Mutating a minibinder against MoaE

The surface this binder covered was a patch of strand, loop and helix on the molybdenum cofactor biosynthesis protein MoaE from Actinomycetota, where aromatic and aliphatic side chains lay among charged ones. The binder was a helical miniprotein of 70 residues. All structures and binding effects described here were computed, not measured.

Target sequence: MSDLRCLLVLAPPESGDTWLGLSPDPLPSSEVADWVVLPGCGAVVQFSGTARDHSVDRPGVDRLEYEAYDEVVEPRLDAIASEMRRRWDDLGRIAVLHRVGRVAVGDPAVVVAVSAPHRDAAFEAARFAIDTLKTTVPIWKRERWQGGESWGLEPQHIDAVPSASTTVGSRPSWQEAAR

Starting binder: QNLNIDNLSEEEYEELEEFLKKQIEKYKEEGDLSFAKLFKELLEYLKKKYPDADEFDILNLANEFMRRFF

Modelled complex:
């Protein structure tokens, strides 16, 4: 990803059908929606992961901040897009953009967009992109709420719904079925 | 099977937890704690611990461990 001056919005690539990157500035959701449209594609799916005003156990979240390990993000996003095109060979355009730094509640932290001839591939590929991004790309979230402060480096930012089954699901299999 | 968080032994998992806790203490004392620095330390540790593992698997393990630890 090329960095833009702080007064400029992240722009689509000069060539090609894949738009990937990180931005410290608001994500260009409307430009993505326009850019992804192609005459040969009858479907567009766009997903926005937006900042919420609460987490599961922390109502009143008033600030979110995202950190990324920049050195590997671009290659990982490239790998996701390549795998998308391998699994769905008729995709049109692909956009995967993620915000870094502070994000206002309600603003998109991530935008994924896919065009394809028909809706099934567009939905499936978009879902794959966001799920794979969240599990393989090193981007982390910190939250701050009213009445306290919790940044993602403190335990209260771990899963706020650690039921017995959730706790079991977040441990390696040797805790579940090592026998 | 490929290296991933679900295939770690209990000993391996505990070693990662101890390593990360030690790095957190170090960076807290230096006033320089961040996710990116911890992730870099964890990647370097895992590459040394599993020198034959695929880099994609190392990155996935590191990322998932960070997500579960925090």
């Amino acid at each position: 990803m090329s960095d833009l001056r702080c007064l400029l919005v992240l722009a689509p690539p000069e060539s090609g059908d894949t738009w990937l990157g990180l931005s410290p500035d608001p994500l260009p959701s409307s430009e993505v929606a326009d850019w992804v449209v192609l005459p040969g594609c009858g479907a567009v799916v766009q997903f926005s992961g937006t900042a919420r005003d609460h987490s599961v156990d922390r109502p009143g979240v008033d600030r979110l901040e995202y950190e990324a390990y920049d050195e590997v993000v671009e290659p990982r996003l490239d790998a996701i897009a390549s795998e998308m095109r391998r699994r769905w060979d008729d995709l049109g355009r692909i956009a995967v953009l993620h915000r870094v730094g502070r994000v206002a509640v309600g603003d998109p932290a991530v935008v994924v967009a896919v065009s394809a001839p028909h809706r099934d591939a567009a939905f499936e590929a978009a879902r794959f992109a966001i799920d794979t991004l969240k599990t393989t790309v090193p981007i982390w979230k910190r939250e701050r709420w009213q009445g306290g402060e919790s940044w993602g480096l403190e335990p209260q930012h771990i899963d706020a719904v650690p039921s017995a089954s959730t706790t079991v699901g977040s441990r390696p299999s040797w805790q579940e079925a090592a026998r | 099977q490929n290296l991933n968080i679900d295939n770690l032994s209990e000993e391996e998992y505990e070693e990662l937890e101890e390593f990360l806790k030690k790095q957190i203490e170090k960076y807290k004392e230096e006033g320089d704690l961040s996710f990116a620095k911890l992730f870099k330390e964890l990647l370097e540790y895992l590459k040394k611990k599993y020198p034959d593992a695929d880099e994609f698997d190392i990155l996935n393990l590191a990322n998932e461990f960070m997500r579960r630890f925090f």

Initially, the binder's second helix met target E67, Y69 and W140, while its third reached target V72, R76 and T135. Each design was built on the best one so far, called the parent sequence, and mutations always refer to the binder.

The first design was L33Y+N60Q. L33, in a loop, had rested against target L153, and N60, in helix 3, had hydrogen bonded to target R76. Predicted binding was about unchanged relative to the parent sequence, which stayed in place. The mutant could not be placed reliably on the target, so the role of either larger side chain remained unclear.

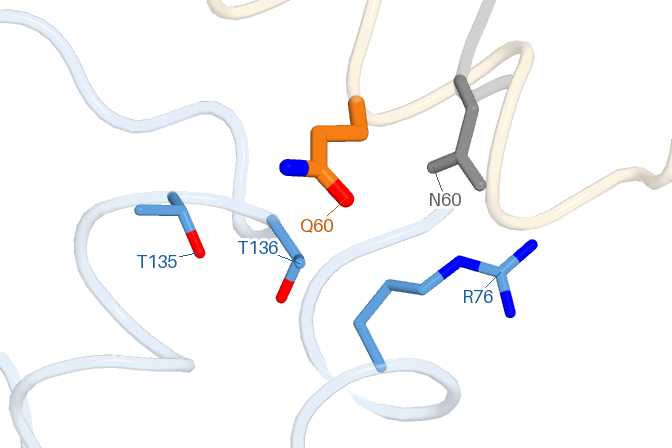
N60Q beside target R76, T135 and T136, with the old side chain in gray, the new one in orange and target residues in blue. Each close-up shows one of several predicted models, with close polar atoms joined by dashes; the text follows the consensus of the predictions, so the two can differ.

Y13W enlarged a helix 1 residue that had no consistent contact with the target. It was expected to leave affinity about intact and was not kept. The binder shifted, but tryptophan found no lasting partner either, which probably explained the indifference.

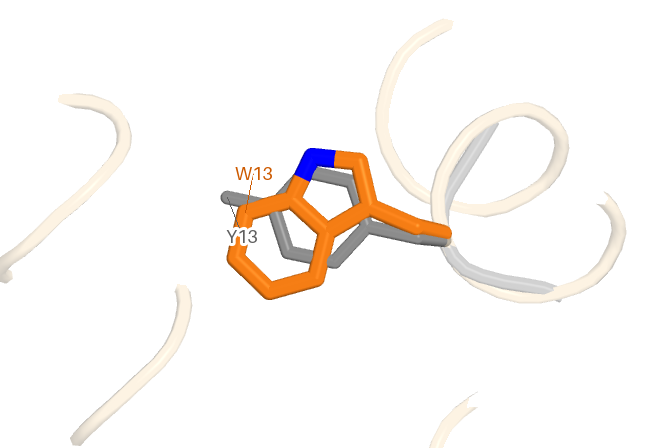
Y13W, with the old binder laid onto the new pose and no target residue near enough to draw.

F35L+N60D changed both contacting helices. F35, in helix 2, had lain against target E67, W140, R142 and L153, with a backbone hydrogen bond to E67, while N60 had bonded to target R76. With these mutations, modelled affinity was roughly preserved, and the parent sequence stood. The binding geometry was too uncertain to interpret.

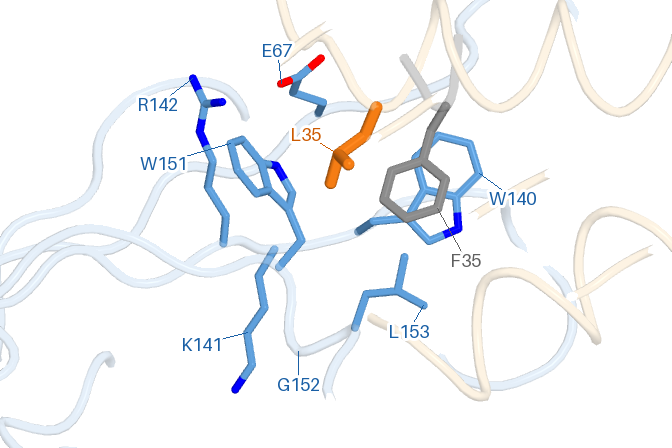
F35L among target E67, W140, K141, R142, W151, G152 and L153.

F35Y added a hydroxyl to that same ring beside target W140 and L153. It seemed to diminish predicted affinity and was dropped. No dependable arrangement emerged, so it is only a guess that the site had no room or bonding partner for the hydroxyl.

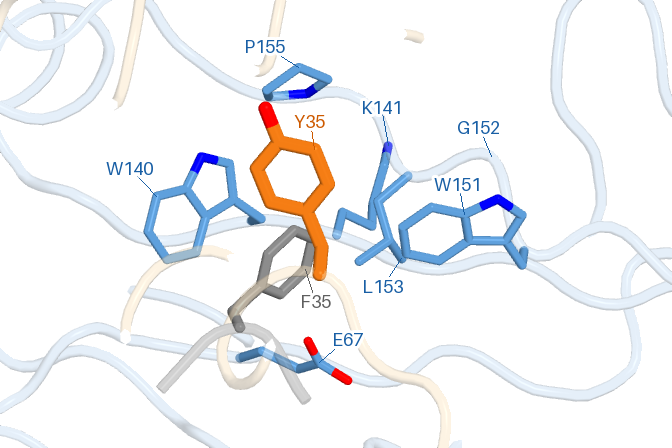
F35Y with nearby target residues, including E67, W140, W151 and L153.

A36V put a branched side chain on a helix 2 residue whose backbone had hydrogen bonded to target E67. In this binder it was a large improvement for predicted binding, and it became the parent sequence. V36 kept the backbone bond while the binder shifted, losing the contact of F56 with target R76 and the bond from N63 to the target T135 backbone. The extra bulk may have favored a better seating, though valine gained no contact that would explain the result.

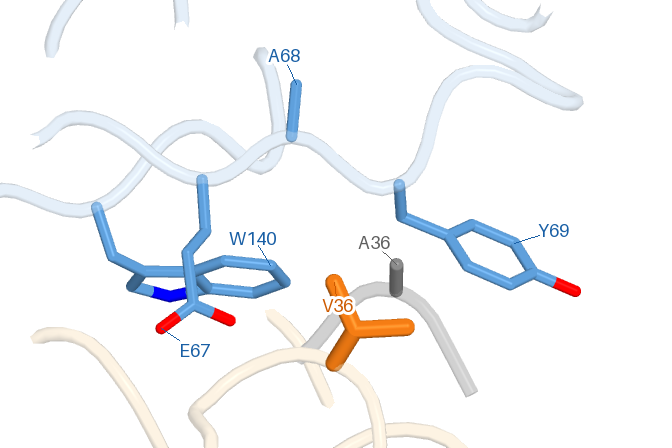
A36V beside target E67, A68, Y69 and W140.

L33E+L59Y replaced the loop leucine touching target L153 and a helix 3 leucine touching target V72. For this pair, computed binding was lower, and neither mutation was kept. E33 met target G152 and made backbone-mediated hydrogen bonds with R142 and L153, while Y59 lay against target Y69 and V72. Binder Y13 and I24 also gained contacts. The added contacts did not explain the loss; burying a charge or fitting a bulky ring may have cost more than they returned.

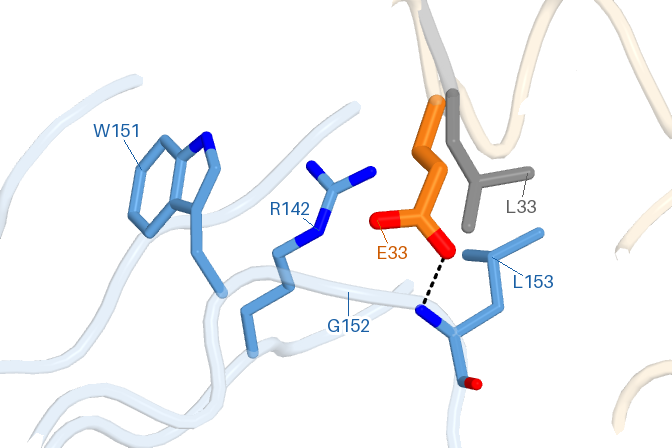
L33E near target R142, W151, G152 and L153.

L43Q+N63H+R67Q came next. L43, in helix 2, had touched target Y69. In helix 3, N63 had bonded to the target T136 backbone and touched P138, and R67 had leaned on target T135. Predicted binding was greatly weakened, and the design was discarded. Q43 only grazed target Y69, H63 sat against target T136, V137 and P138 without the hydrogen bond, and Q67 bonded to the target K134 backbone. Losing both nonpolar packing and the asparagine's bond was a plausible cause, but no single mutation could be blamed.

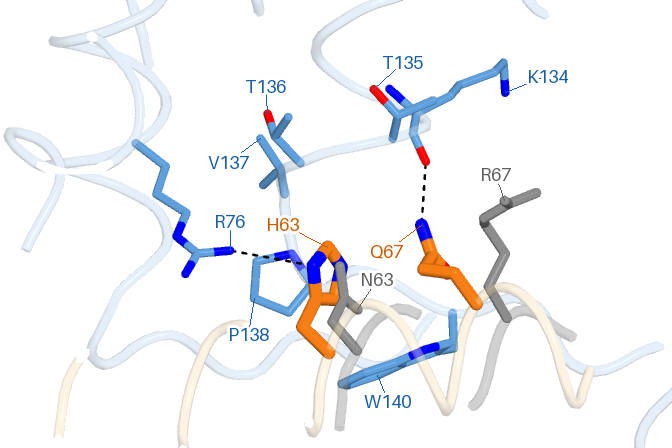
N63H and R67Q with target R76, K134 through P138, and W140.

In F35M+R68L, the old phenylalanine had contacted target E67, W140, R142, G152 and L153, whereas R68, in helix 3, had only brushed target H157, P162 and S163. The pair was expected to lower affinity and was set aside. M35 kept the backbone bond but lost target R142 and G152, L68 skimmed target Q156, and binder R67 picked up target K134. Flexible methionine may have filled the site less firmly, although its effect was not separated from that of R68L.

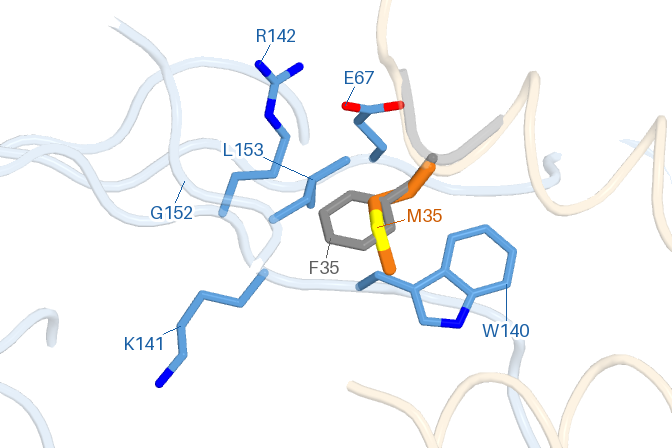
F35M among target E67, W140, K141, R142, G152 and L153.

K21R+F35L+R67K involved every helix. K21, in helix 1, had scarcely reached target P155, F35 had occupied its site by target W140, and R67 had rested on target T135. With these mutations, modelled affinity climbed, giving a new parent sequence. In a shifted pose, R21 lay against target L153 and bonded to its backbone. L35 traded target G152 and L153 for K141 and W151. K67 touched target W140 and bonded to the backbones of K134, V137 and I139, while binder S34 and N63 gained bonds to target E67 and W140, respectively. Lysine's compact ammonium group probably suited a cluster of backbone carbonyls, but the credit belonged to the combination.

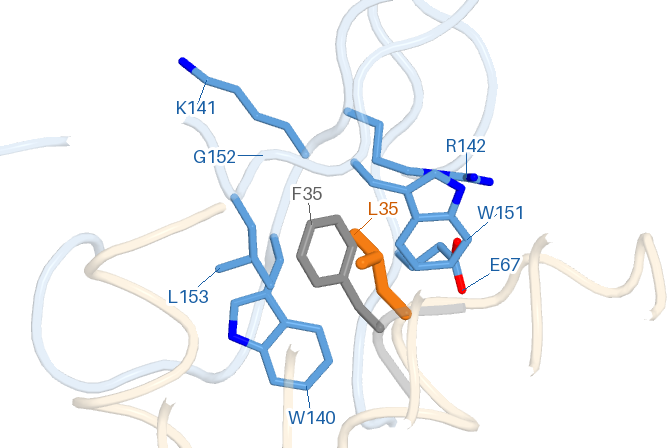
F35L with target E67, W140 through R142, and W151 through L153.

S34T+R68K altered a loop serine that had hydrogen bonded to target E67 and an arginine that by then lay against target I158. The pair seemed to enhance predicted affinity and was carried forward. T34 only brushed target E67 and W151, K68 had no regular partner, and binder F70 gained contact with target R142. Both mutated positions touched the target less, so any benefit was probably indirect.

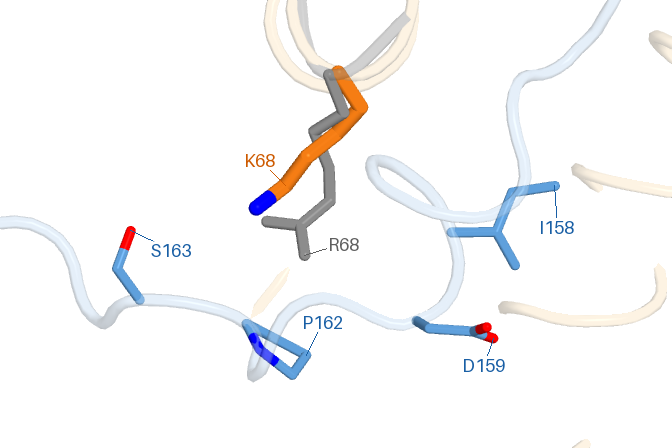
R68K near target I158, D159, P162 and S163.

V36K+N60D introduced charges where V36 had made its backbone bond to target E67 and N60 had bonded to target R76. This was a setback for computed binding, and the parent sequence was retained. K36 kept the backbone bond, touched target Y69 and formed salt bridges with D70 and E71, while D60 paired with target R76 and R171. These ion pairs may not have repaid the cost of stripping water from the charges.

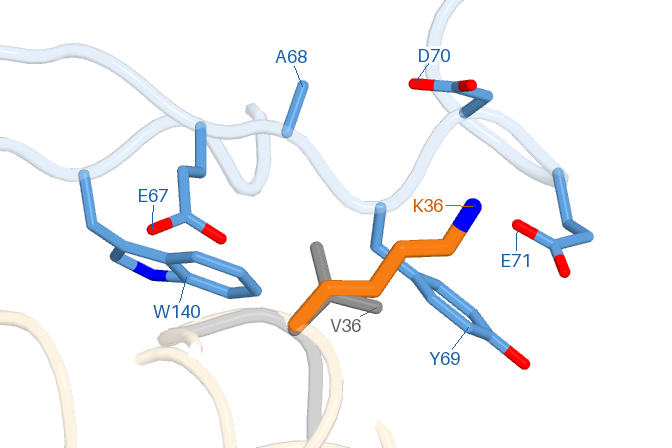
V36K beside target E67 through E71 and W140.

I24M+V36K combined the same replacement of the valine at target E67 with a change to I24, which had packed from helix 1 against target W151 and L153. Predicted binding was much lower, and the design was dropped. K36 again paired with target D70 and E71, but M24 lost target W151. The bond from N63 to target T136 and the contact of F70 with target R142 also disappeared, suggesting a wider loosening of the interface.

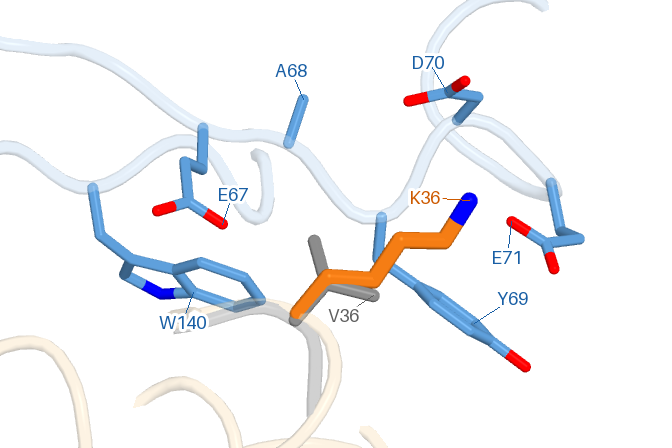
V36K with target E67, A68, Y69, D70, E71 and W140.

N63L removed an amide that had bonded to target W140 and the T136 backbone while resting on P138. Predicted binding was sharply weakened relative to the parent sequence, which was kept. The mutant had no trustworthy pose. Leucine is close to asparagine in size but its side chain cannot hydrogen bond, so those bonds probably mattered, consistent with the earlier design containing N63H.

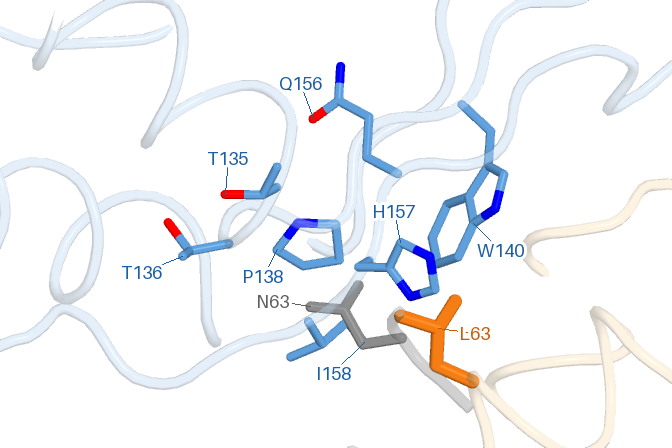
N63L with nearby target residues, including T135, T136, P138 and W140.

Q1G+L59I changed the N-terminal residue, which had no stable target contact, and the leucine on target V72. The pair was expected to leave affinity essentially intact and was not adopted. G1 remained free, and I59 only grazed target V72 and R76. Binder K68 and F69 gained backbone bonds to target Q156, and F69 touched target E154, perhaps offsetting the looser packing.

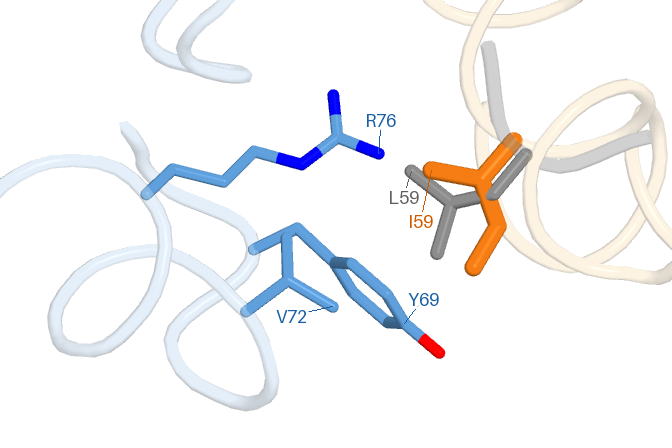
L59I beside target Y69, V72 and R76.

L46I+L59I swapped two leucines for their isomer: L46, in helix 2, had made no sustained target contact, and L59 had touched target V72. Modelled affinity fell steeply, so the parent sequence remained. I46 stayed off the target and I59 scarcely reached target R76. The binder shifted, gaining a backbone bond from L33 to target R142, but K67 lost its bond to target K134 and F70 left target R142. Since L59I had been tolerated alongside Q1G, beta branching at position 46 may have disturbed the binder's own packing, alone or together with I59.

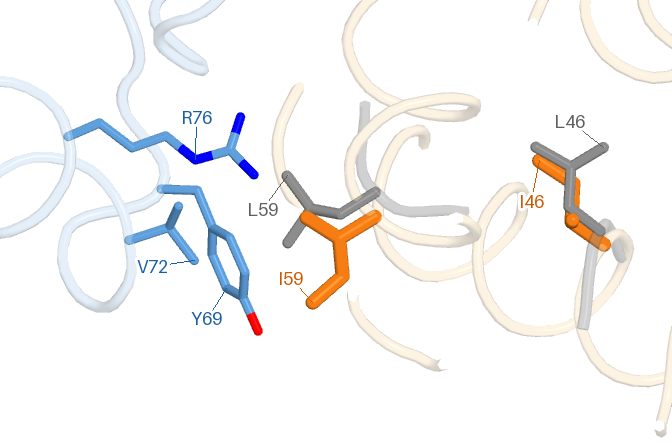
L59I and L46I with target Y69, V72 and R76.

V36K by itself replaced the valine whose backbone bonded to target E67. It seemed to diminish predicted affinity and was not kept. K36 retained that bond and added a salt bridge to target D70, so a compact nonpolar residue apparently suited this position better than a long charged one. By comparison, N60D had not rescued the lysine, and I24M had probably deepened the loss.

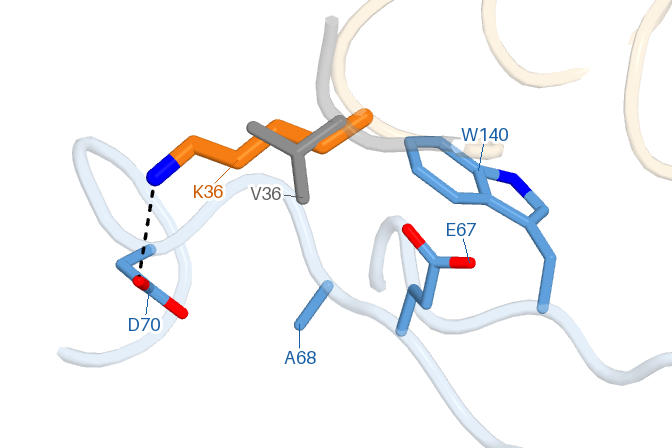
V36K near target E67, A68, D70 and W140.

Q1G by itself removed the terminal side chain, which had lacked a steady partner. It was a neutral change for predicted binding, and the parent sequence stood. G1 made only glancing contact with target R171, suggesting that this end contributed little.

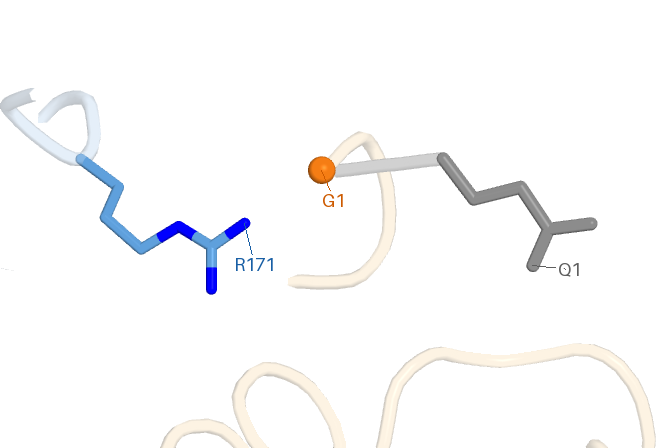
Q1G near target R171, with the old binder laid onto the new pose.

The best design overall was K21R+S34T+F35L+A36V+R67K+R68K. It was predicted to bind far better than the starting sequence, with a confidently modelled interface.

Final binder: QNLNIDNLSEEEYEELEEFLRKQIEKYKEEGDLTLVKLFKELLEYLKKKYPDADEFDILNLANEFMKKFF

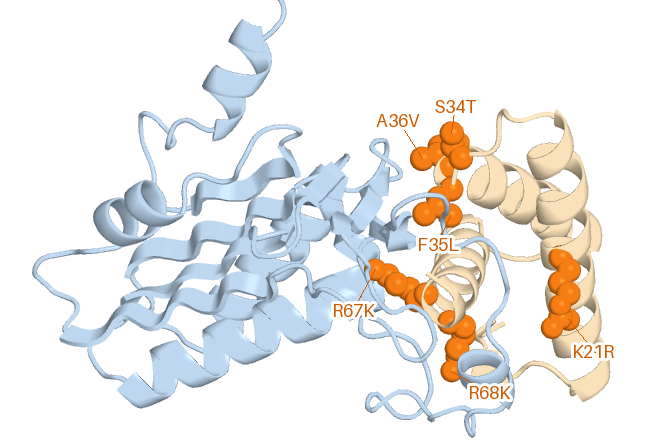
The whole final complex, with the target in pale blue, the binder in pale orange and side chains that differ from the start as orange spheres.

For this target, the predictions favored a nonpolar face on helix 2, with L35 and V36 bonding through their backbones to target E67 and F39 covering target Y69 and W140. Valine at 36 was the only gain traced to a single mutation, while leucine at 35 improved matters only as part of a combination. Binder R21, I24, L33, F69 and F70 gathered around target W151 and L153. On helix 3, the predictions favored precise polar contacts: asparagine at 63 for target T136 and W140, and probably lysine at 67 for the neighboring backbone. Alongside them, L59 covered target V72 and N60 bonded to target R76. Binder D54, F56 and D57 engaged the region around target R171, though they were never varied.

The predictions argued against lysine at 36, tyrosine at 35 and losing the amide at 63. Less directly, they disfavored methionine at 24 or 35, isoleucine at 46, and L33E+L59Y. Extra salt bridges or contacts were not enough to improve computed binding, which appeared to depend more on snug packing and well-placed hydrogen bonds.